# Sixteen Surfaces of One Nanobody: Reading a Computed Interface

Our target was the TIR domain-containing protein from Microbacteriaceae, and our binder a nanobody of 113 residues. Here are the two chains.

Target sequence: MTKHIFLSFVEEDLALVRLFRGQAKNKKSALEFDDYSVKEPYNSTNATYIRSQISAKIRAASVTIVLIGDDTHKSEWVEWEIAKSVELGNKVIGVRLKAGVITPAALTNVRARVIGWDIDAIVLAIG

Starting binder sequence: DVQLQASGGGSVQAGGSLRLSCVASQNLDDFFAMGWYRQVPGSQRERVALIIGTLTLYAGSVEGRFTISRDNAKNSIYLQMNNLKPEDSAVYYCRARGLKPYWGQGTQVTVSS

Computed backbone of the complex, before any changes:
Amino acid sequence: MTKHIFLSFVEEDLALVRLFRGQAKNKKSALEFDDYSVKEPYNSTNATYIRSQISAKIRAASVTIVLIGDDTHKSEWVEWEIAKSVELGNKVIGVRLKAGVITPAALTNVRARVIGWDIDAIVLAIG
Amino acid sequence: DVQLQASGGGSVQAGGSLRLSCVASQNLDDFFAMGWYRQVPGSQRERVALIIGTLTLYAGSVEGRFTISRDNAKNSIYLQMNNLKPEDSAVYYCRARGLKPYWGQGTQVTVSS
């Protein structure tokens, strides 16, 4: 069965994220990624609305993958997405986009597995 | 515009305790994350603690000694700092993250040996 994936990442990593998605499609993996199009600031100051939109995307997925680059550990948005993913019952894993990255504290706190960038290994880890 | 007012800094001997407070000008539920940062002259601000709903996160250097908490009725977050060490000396800043980050004024913490 196809796994619906919420991707959590920082804008600085967008080029690597696109490569990651492309590799998954090329390998004909059973991974189906939710629309991760732009976490744009809305014109509104209504953080409740923005959080509700992101929560709906997380709820529609069964797995959250945090793609970890150099700046991911600094992102409060990523850490909020991890917290929300656990609350909503998603399996949460981290994937290192490059060597030497710092794991976000929220991933460590929830004891999420963190693995390297290997589509086959990721599919096995999701189970 | 969001205003954050931090207080509770001061001087204390090593082993002592301090409690920092940060009062926001609006309900804390308008932010998705709040936290405390500290800065030593010549360095960048470093995150000390973060609170997201019920999730609390700490820098390794302060884990077990510092506790972040929130009181929605008072629009406030706190940092209880126990067993203080000279290396904890810094200017402490509260931060709230809504659609953009907001910073409070710094409060000086000085720990003498």

Both were numbered sequentially from their first residue, so the binder's numbers will not match the usual antibody schemes. Everything you will hear, structures and binding effects alike, came out of computation; nothing was measured.

The site was mostly helical. On the target, Glu76, Trp77, Glu79, Trp80 and Ala83 ran along one helix, with Arg51 on one side and Ala105, Ala106 and Asn109 on the other. In the starting model, the binder's CDR1 placed Phe32 among Arg51, Glu76, Trp77 and Trp80. CDR2 set Ile52, Leu55 and Leu57 along the helices. Arg47, from the framework, formed a salt bridge with Glu79, and Arg95, from CDR3, formed one with Glu76. Leu99, also in CDR3, sat against Thr45, Ala47 and Ile50.

Each mutant was compared with the parent, meaning the best design so far.

## 1. F32M

The first substitution was in CDR1, where the binder's Phe32 touched target residues Arg51, Glu76, Trp77 and Trp80. Binding strength for the F32M mutant was predicted to be level with the parent's, and the parent stayed. Met32 kept Glu76 and both tryptophans but let go of Arg51. Met is also large and nonpolar, which probably explains the small effect.

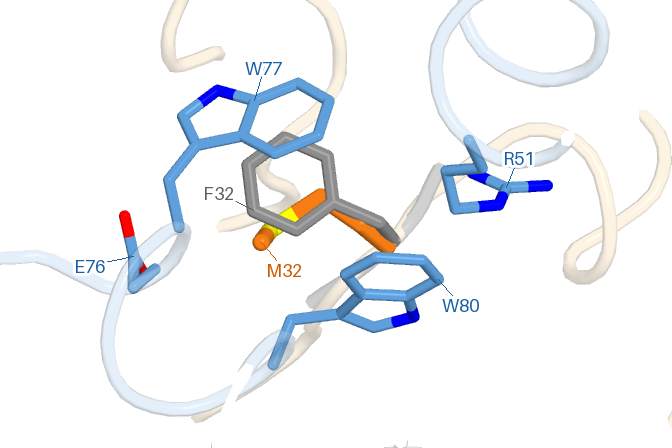
F32M in close-up, old side chain gray and new one orange, with target residues Arg51, Glu76, Trp77 and Trp80 in blue. Each close-up shows one of several predicted models, with close polar atoms joined by dashes; only those that persist from model to model count as bonds in the text.

## 2. F31Y and F32S

Two neighbors changed here. Phe31 had made a backbone hydrogen bond to the target's Arg51, and Phe32 filled the space by the tryptophans. Introduce F31Y and F32S together, and what you got was a large predicted decline in binding. The parent stayed. The model could not place either new residue reliably. Ser is small and polar, so the loss of Phe32's bulk may have mattered, but the pair was never separated.

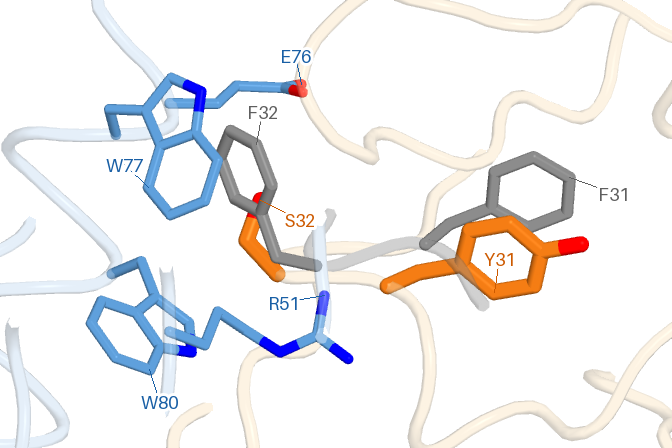
F31Y and F32S in close-up, with target residues Arg51, Glu76, Trp77 and Trp80.

## 3. P101I

Pro101, in the binder's CDR3, had no steady contact with the target. The P101I mutant was nonetheless predicted to lose a great deal of affinity, and the parent was kept. No dependable placement emerged for Ile101. The contacts do not explain this one; proline is unusually rigid, so the shape of the loop may have been at stake.

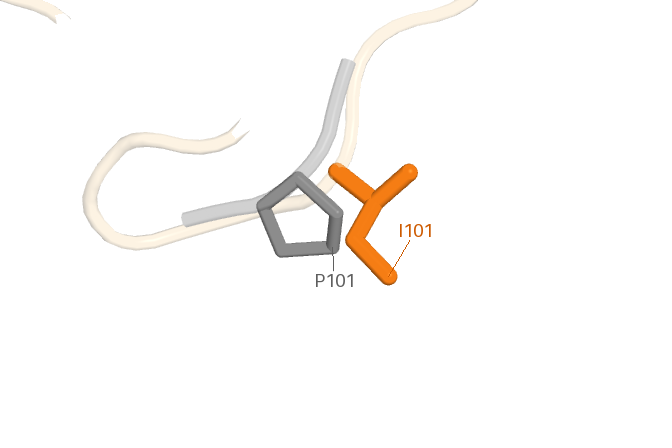
P101I in close-up, with no target residue near enough to be drawn.

## 4. F31L and L99W

Phe31 still had its backbone hydrogen bond to Arg51, and Leu99 lay against Thr45, Ala47 and Ile50. The complex bearing F31L and L99W was predicted to be tighter than the parent's, and this mutant became the new parent. Leu31 held no steady contact. Trp99 met Thr45, Ile50 and Trp77, while the binder's Asp30 gained a hydrogen bond to Thr48. The larger aromatic surface of Trp99 may have helped, though the two substitutions arrived together.

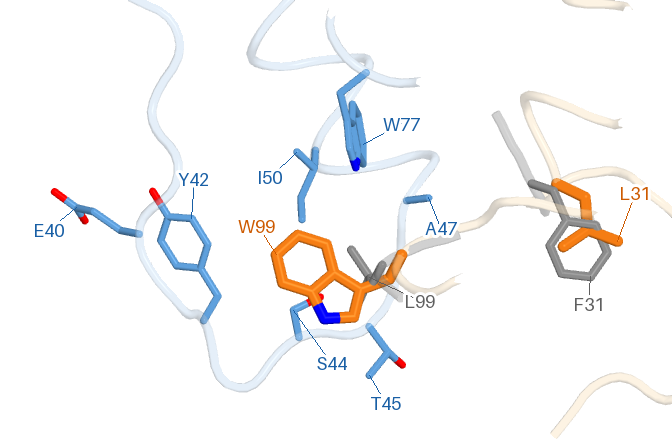
F31L and L99W in close-up, with target residues including Thr45, Ala47, Ile50 and Trp77.

## 5. R97N and W99T

Both substitutions fell in CDR3. Arg97 formed a salt bridge with the target's Glu76, and Trp99 covered Thr45, Ile50 and Trp77. Binding strength for this double mutant was predicted to be far lower than the parent's, so the parent stood. Neither new side chain settled into a trustworthy position. Asn has no charge to offer Glu76, and Thr is much smaller than Trp; either loss, or both, could be responsible.

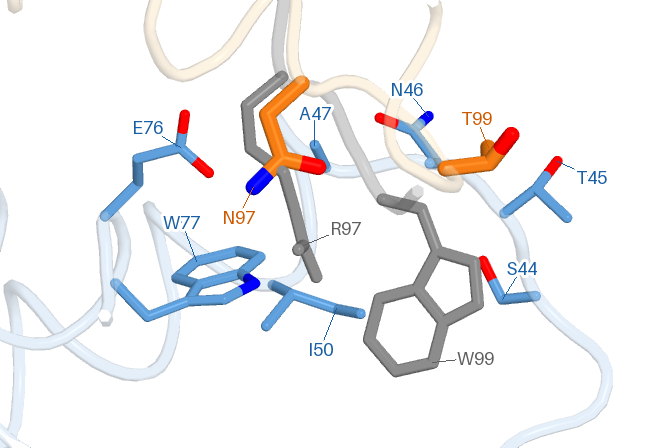
R97N and W99T laid onto the earlier design's pose, with target residues including Thr45, Ile50, Glu76 and Trp77.

## 6. W99I

Now position 99 changed alone, from the same Trp99 and its contacts with Thr45, Ile50 and Trp77. Introduce W99I, and what you got was no predicted shift in binding; the parent remained. Ile99 rested on Asn46, Ala47 and Ile50 instead, and Asp30 now bonded to the backbone of Thr48. It seems a nonpolar side chain could serve here without being aromatic.

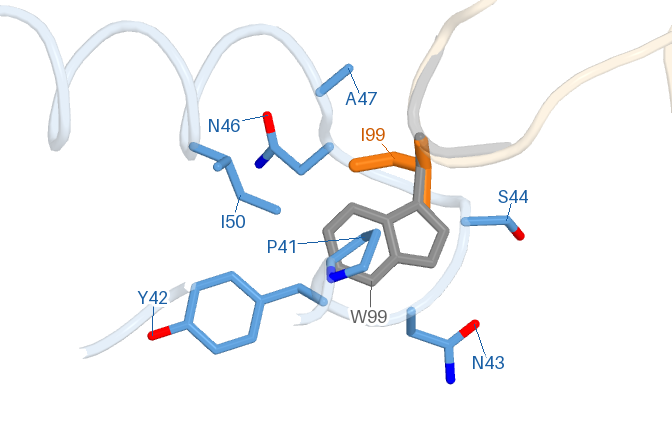
W99I in close-up, with target residues including Asn46, Ala47 and Ile50.

## 7. F32L and L57K

Phe32 sat in its usual place by the tryptophans, and Leu57, in CDR2, rested on the target's Ala105, Ala106 and Asn109. The F32L and L57K mutant was predicted to lose much of its affinity, and the parent was retained. Leu32 kept all of Phe32's contacts. Lys57 left its old neighbors for a salt bridge with Glu79, and the hydrogen bonds from Asp29 and Asp30 disappeared. A charge replacing a nonpolar residue beside two alanines is a plausible culprit, but not an isolated one.

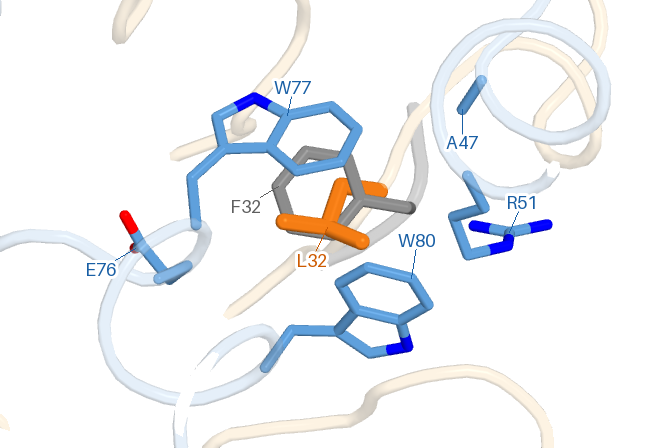
F32L in close-up, the old binder laid onto the new pose, with target residues including Arg51, Glu76, Trp77 and Trp80.

## 8. T56N

Thr56, in CDR2, only grazed the target's Asn109. The complex formed with the T56N mutant was predicted to be tighter than the parent's, and T56N was carried forward. Asn56 still only grazed Asn109. The gains appeared next door: Ile52 now reached Glu76, and Leu55 reached Ala106 and Val110. Closer contact by those neighbors may account for the improvement, since position 56 itself showed little change.

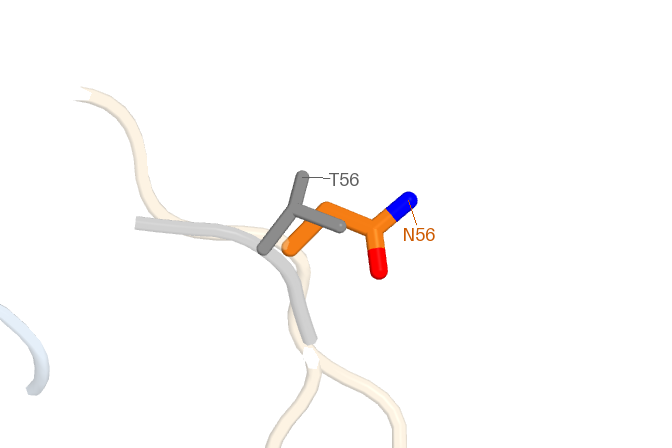
T56N in close-up, with no target residue near enough to be drawn.

## 9. G53N and L55Y

Gly53 lightly touched Trp80 and Ala83, and Leu55 sat among Ala83, Ala106 and Val110. Binding strength for the G53N and L55Y mutant was predicted to be far lower than the parent's, and the parent held. Asn53 did gain a hydrogen bond to Glu87, but Tyr55 lost Ala106, and Ile52 lost Glu76. Tyr brings a polar hydroxyl to a largely nonpolar patch, which may have contributed, as may the added bulk at Gly53.

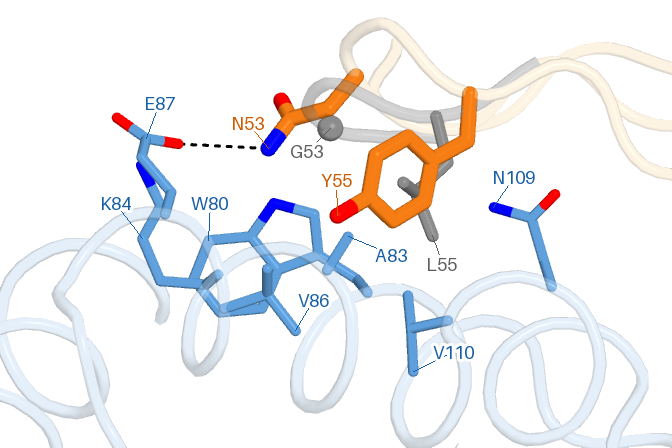
G53N and L55Y in close-up, with target residues including Ala83, Glu87, Asn109 and Val110.

## 10. L31R

Leu31 had only a light touch on the target's Arg51. Introduce L31R, and what you got was a large predicted decline in binding, so the parent stayed. Arg31 found no reliable placement. This substitution came alone, and the likely reason is simple: it put a positive charge near another positive charge.

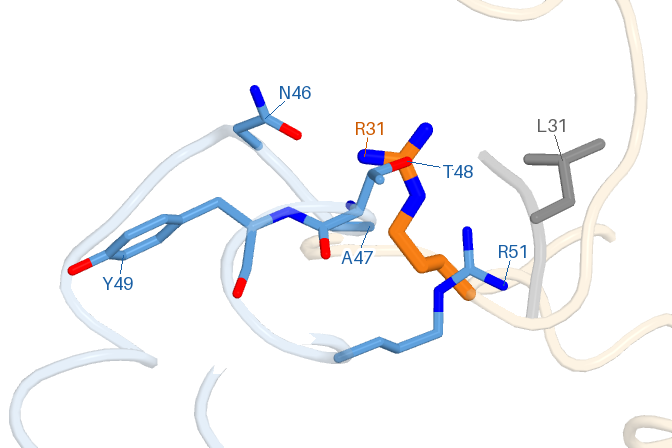
L31R laid onto the earlier design's pose, with target residues including Thr48, Tyr49 and Arg51.

## 11. I52L and L57D

Ile52 touched Glu76, Glu79 and Trp80, while Leu57 covered Ala105, Ala106 and Asn109. The I52L and L57D mutant was predicted to lose affinity heavily, and the parent was unchanged. Neither residue could be positioned with any certainty. I52L is a mild change in chemistry, so the acid at 57, set against a nonpolar surface, looks the likelier cause, though this was not tested separately.

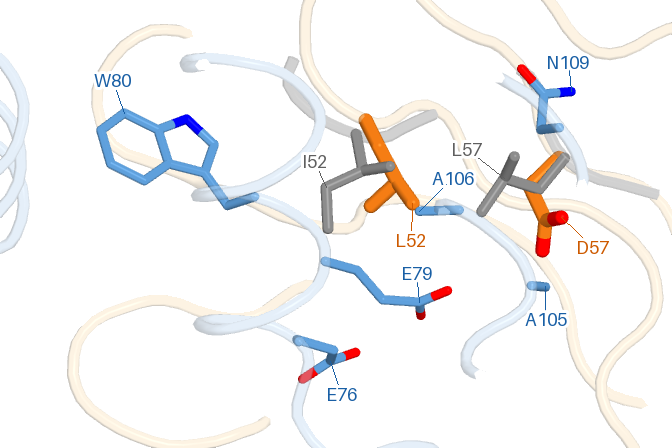
I52L and L57D laid onto the earlier design's pose, with target residues including Glu79, Trp80, Ala105 and Ala106.

## 12. D29S and L55F

Asp29 made a backbone hydrogen bond to Arg51, and Leu55 sat among Ala83, Ala106 and Val110. The complex bearing D29S and L55F was predicted to be no different from the parent's, which therefore stayed. Ser29 merely brushed Arg51, while Phe55 kept Leu55's contacts and added Val86. A small loss and a small gain may have canceled, or neither may have mattered.

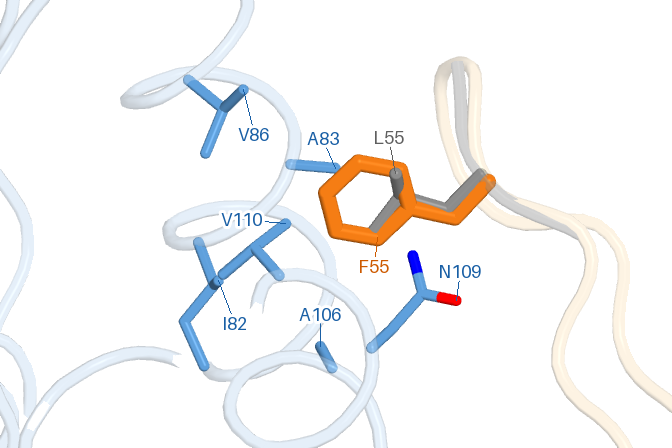
L55F in close-up, with target residues including Ala83, Val86, Ala106 and Val110.

## 13. D29R and R97T

Asp29 again held its backbone hydrogen bond to Arg51, and Arg97 its salt bridge with Glu76. Binding strength for the D29R and R97T mutant was predicted to be far lower than the parent's, and the parent remained. Arg29 had no steady contact. Thr97 kept a hydrogen bond to Glu76, but Asp30 lost Thr48 and Trp99 lost Thr45. Losing the charge opposite Glu76 probably hurt, although Arg29 may share the blame.

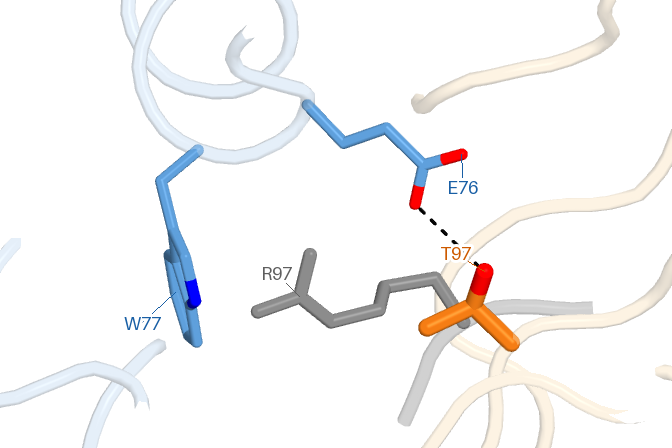
R97T in close-up, with target residues Glu76 and Trp77.

## 14. L31F and T54I

Leu31 brushed Arg51, and Thr54, in CDR2, lay against the target's Glu87. Introduce L31F and T54I, and what you got was a predicted improvement in binding, making this mutant the new parent. Phe31, the starting residue restored, still only brushed Arg51. Ile54 kept Glu87 and added Val86, while Asp30's bond to Thr48 was lost. The new nonpolar contact may have helped, but the pair was not split.

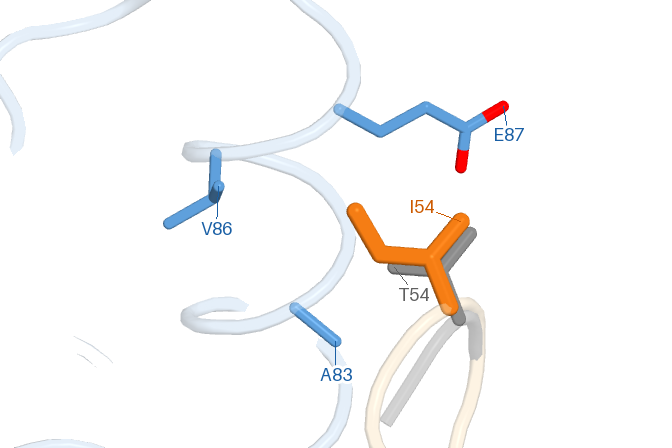
T54I in close-up, with target residues Ala83, Val86 and Glu87.

## 15. A33G and I52T

Ala33, in CDR1, rested on Glu76, and Ile52 touched Glu76, Glu79 and Trp80. The A33G and I52T mutant was predicted to lose a large share of its affinity, leaving the parent in place. No firm position came out for either residue. Both substitutions removed nonpolar surface, a reasonable but unproven explanation.

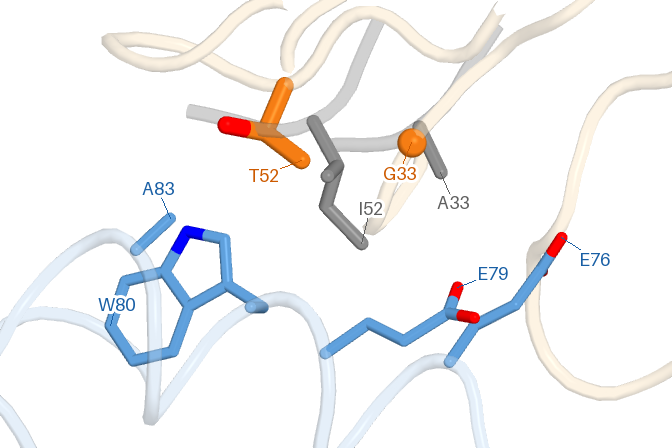
A33G and I52T in close-up, with target residues Glu76, Glu79, Trp80 and Ala83.

## 16. F32D and I54H

Phe32 still sat among Arg51, Glu76, Trp77 and Trp80, and Ile54 against Val86 and Glu87. The complex bearing F32D and I54H was predicted to be far looser than the parent's, and the parent stood. Neither side chain could be modelled with confidence. An acid at 32 gives up nonpolar surface beside the tryptophans and sits near Glu76, also negative; the share due to His54 is unknown.

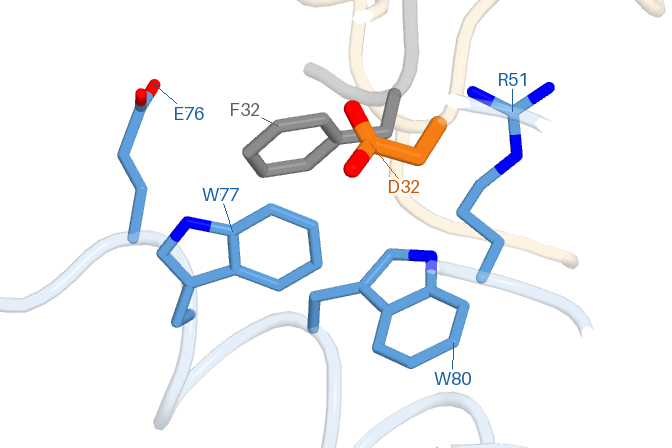
F32D in close-up, with target residues Arg51, Glu76, Trp77 and Trp80.

## The design that came through

The overall best was the fourteenth mutant, predicted to bind far more strongly than the start. It differed from the start by T54I, T56N and L99W. In its final model, Trp99 had moved to Pro41, Tyr42, Asn43 and Ser44, and Asn56 made a backbone hydrogen bond to Asn109.

Final binder sequence: DVQLQASGGGSVQAGGSLRLSCVASQNLDDFFAMGWYRQVPGSQRERVALIIGILNLYAGSVEGRFTISRDNAKNSIYLQMNNLKPEDSAVYYCRARGWKPYWGQGTQVTVSS

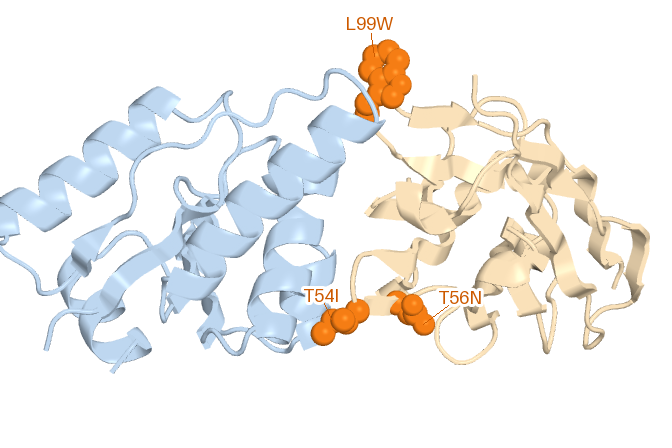
The whole final complex, target pale blue and binder pale orange, with the side chains that differ from the start as orange spheres.

## What this target wants from a binder

The predictions favored a nonpolar center with charges around it. At 32, beside Trp77 and Trp80, they favored a large nonpolar side chain: Phe and Met came out level, while Ser and Asp appeared only in pairs that fell far behind. Leu32 fell too, but alongside L57K, so it remains unjudged.

In CDR2, they favored keeping Ile52 and Leu57, since every pair that altered either did badly. Position 55 accepted Leu, and apparently Phe; Tyr was doubtful. Ile54 and Asn56 both belonged to improved designs, but only T56N was tested alone.

In CDR3, they favored Arg97 opposite Glu76, though its two replacements never came alone. Arg95 and Arg47, bridging Glu76 and Glu79, were never varied, so their value was only inferred. At 99, Trp and Ile were level, and Thr, in a pair, was not.

Two cautions came from single substitutions: avoid a positive charge at 31, near Arg51, and leave Pro101 alone, even though it touches nothing.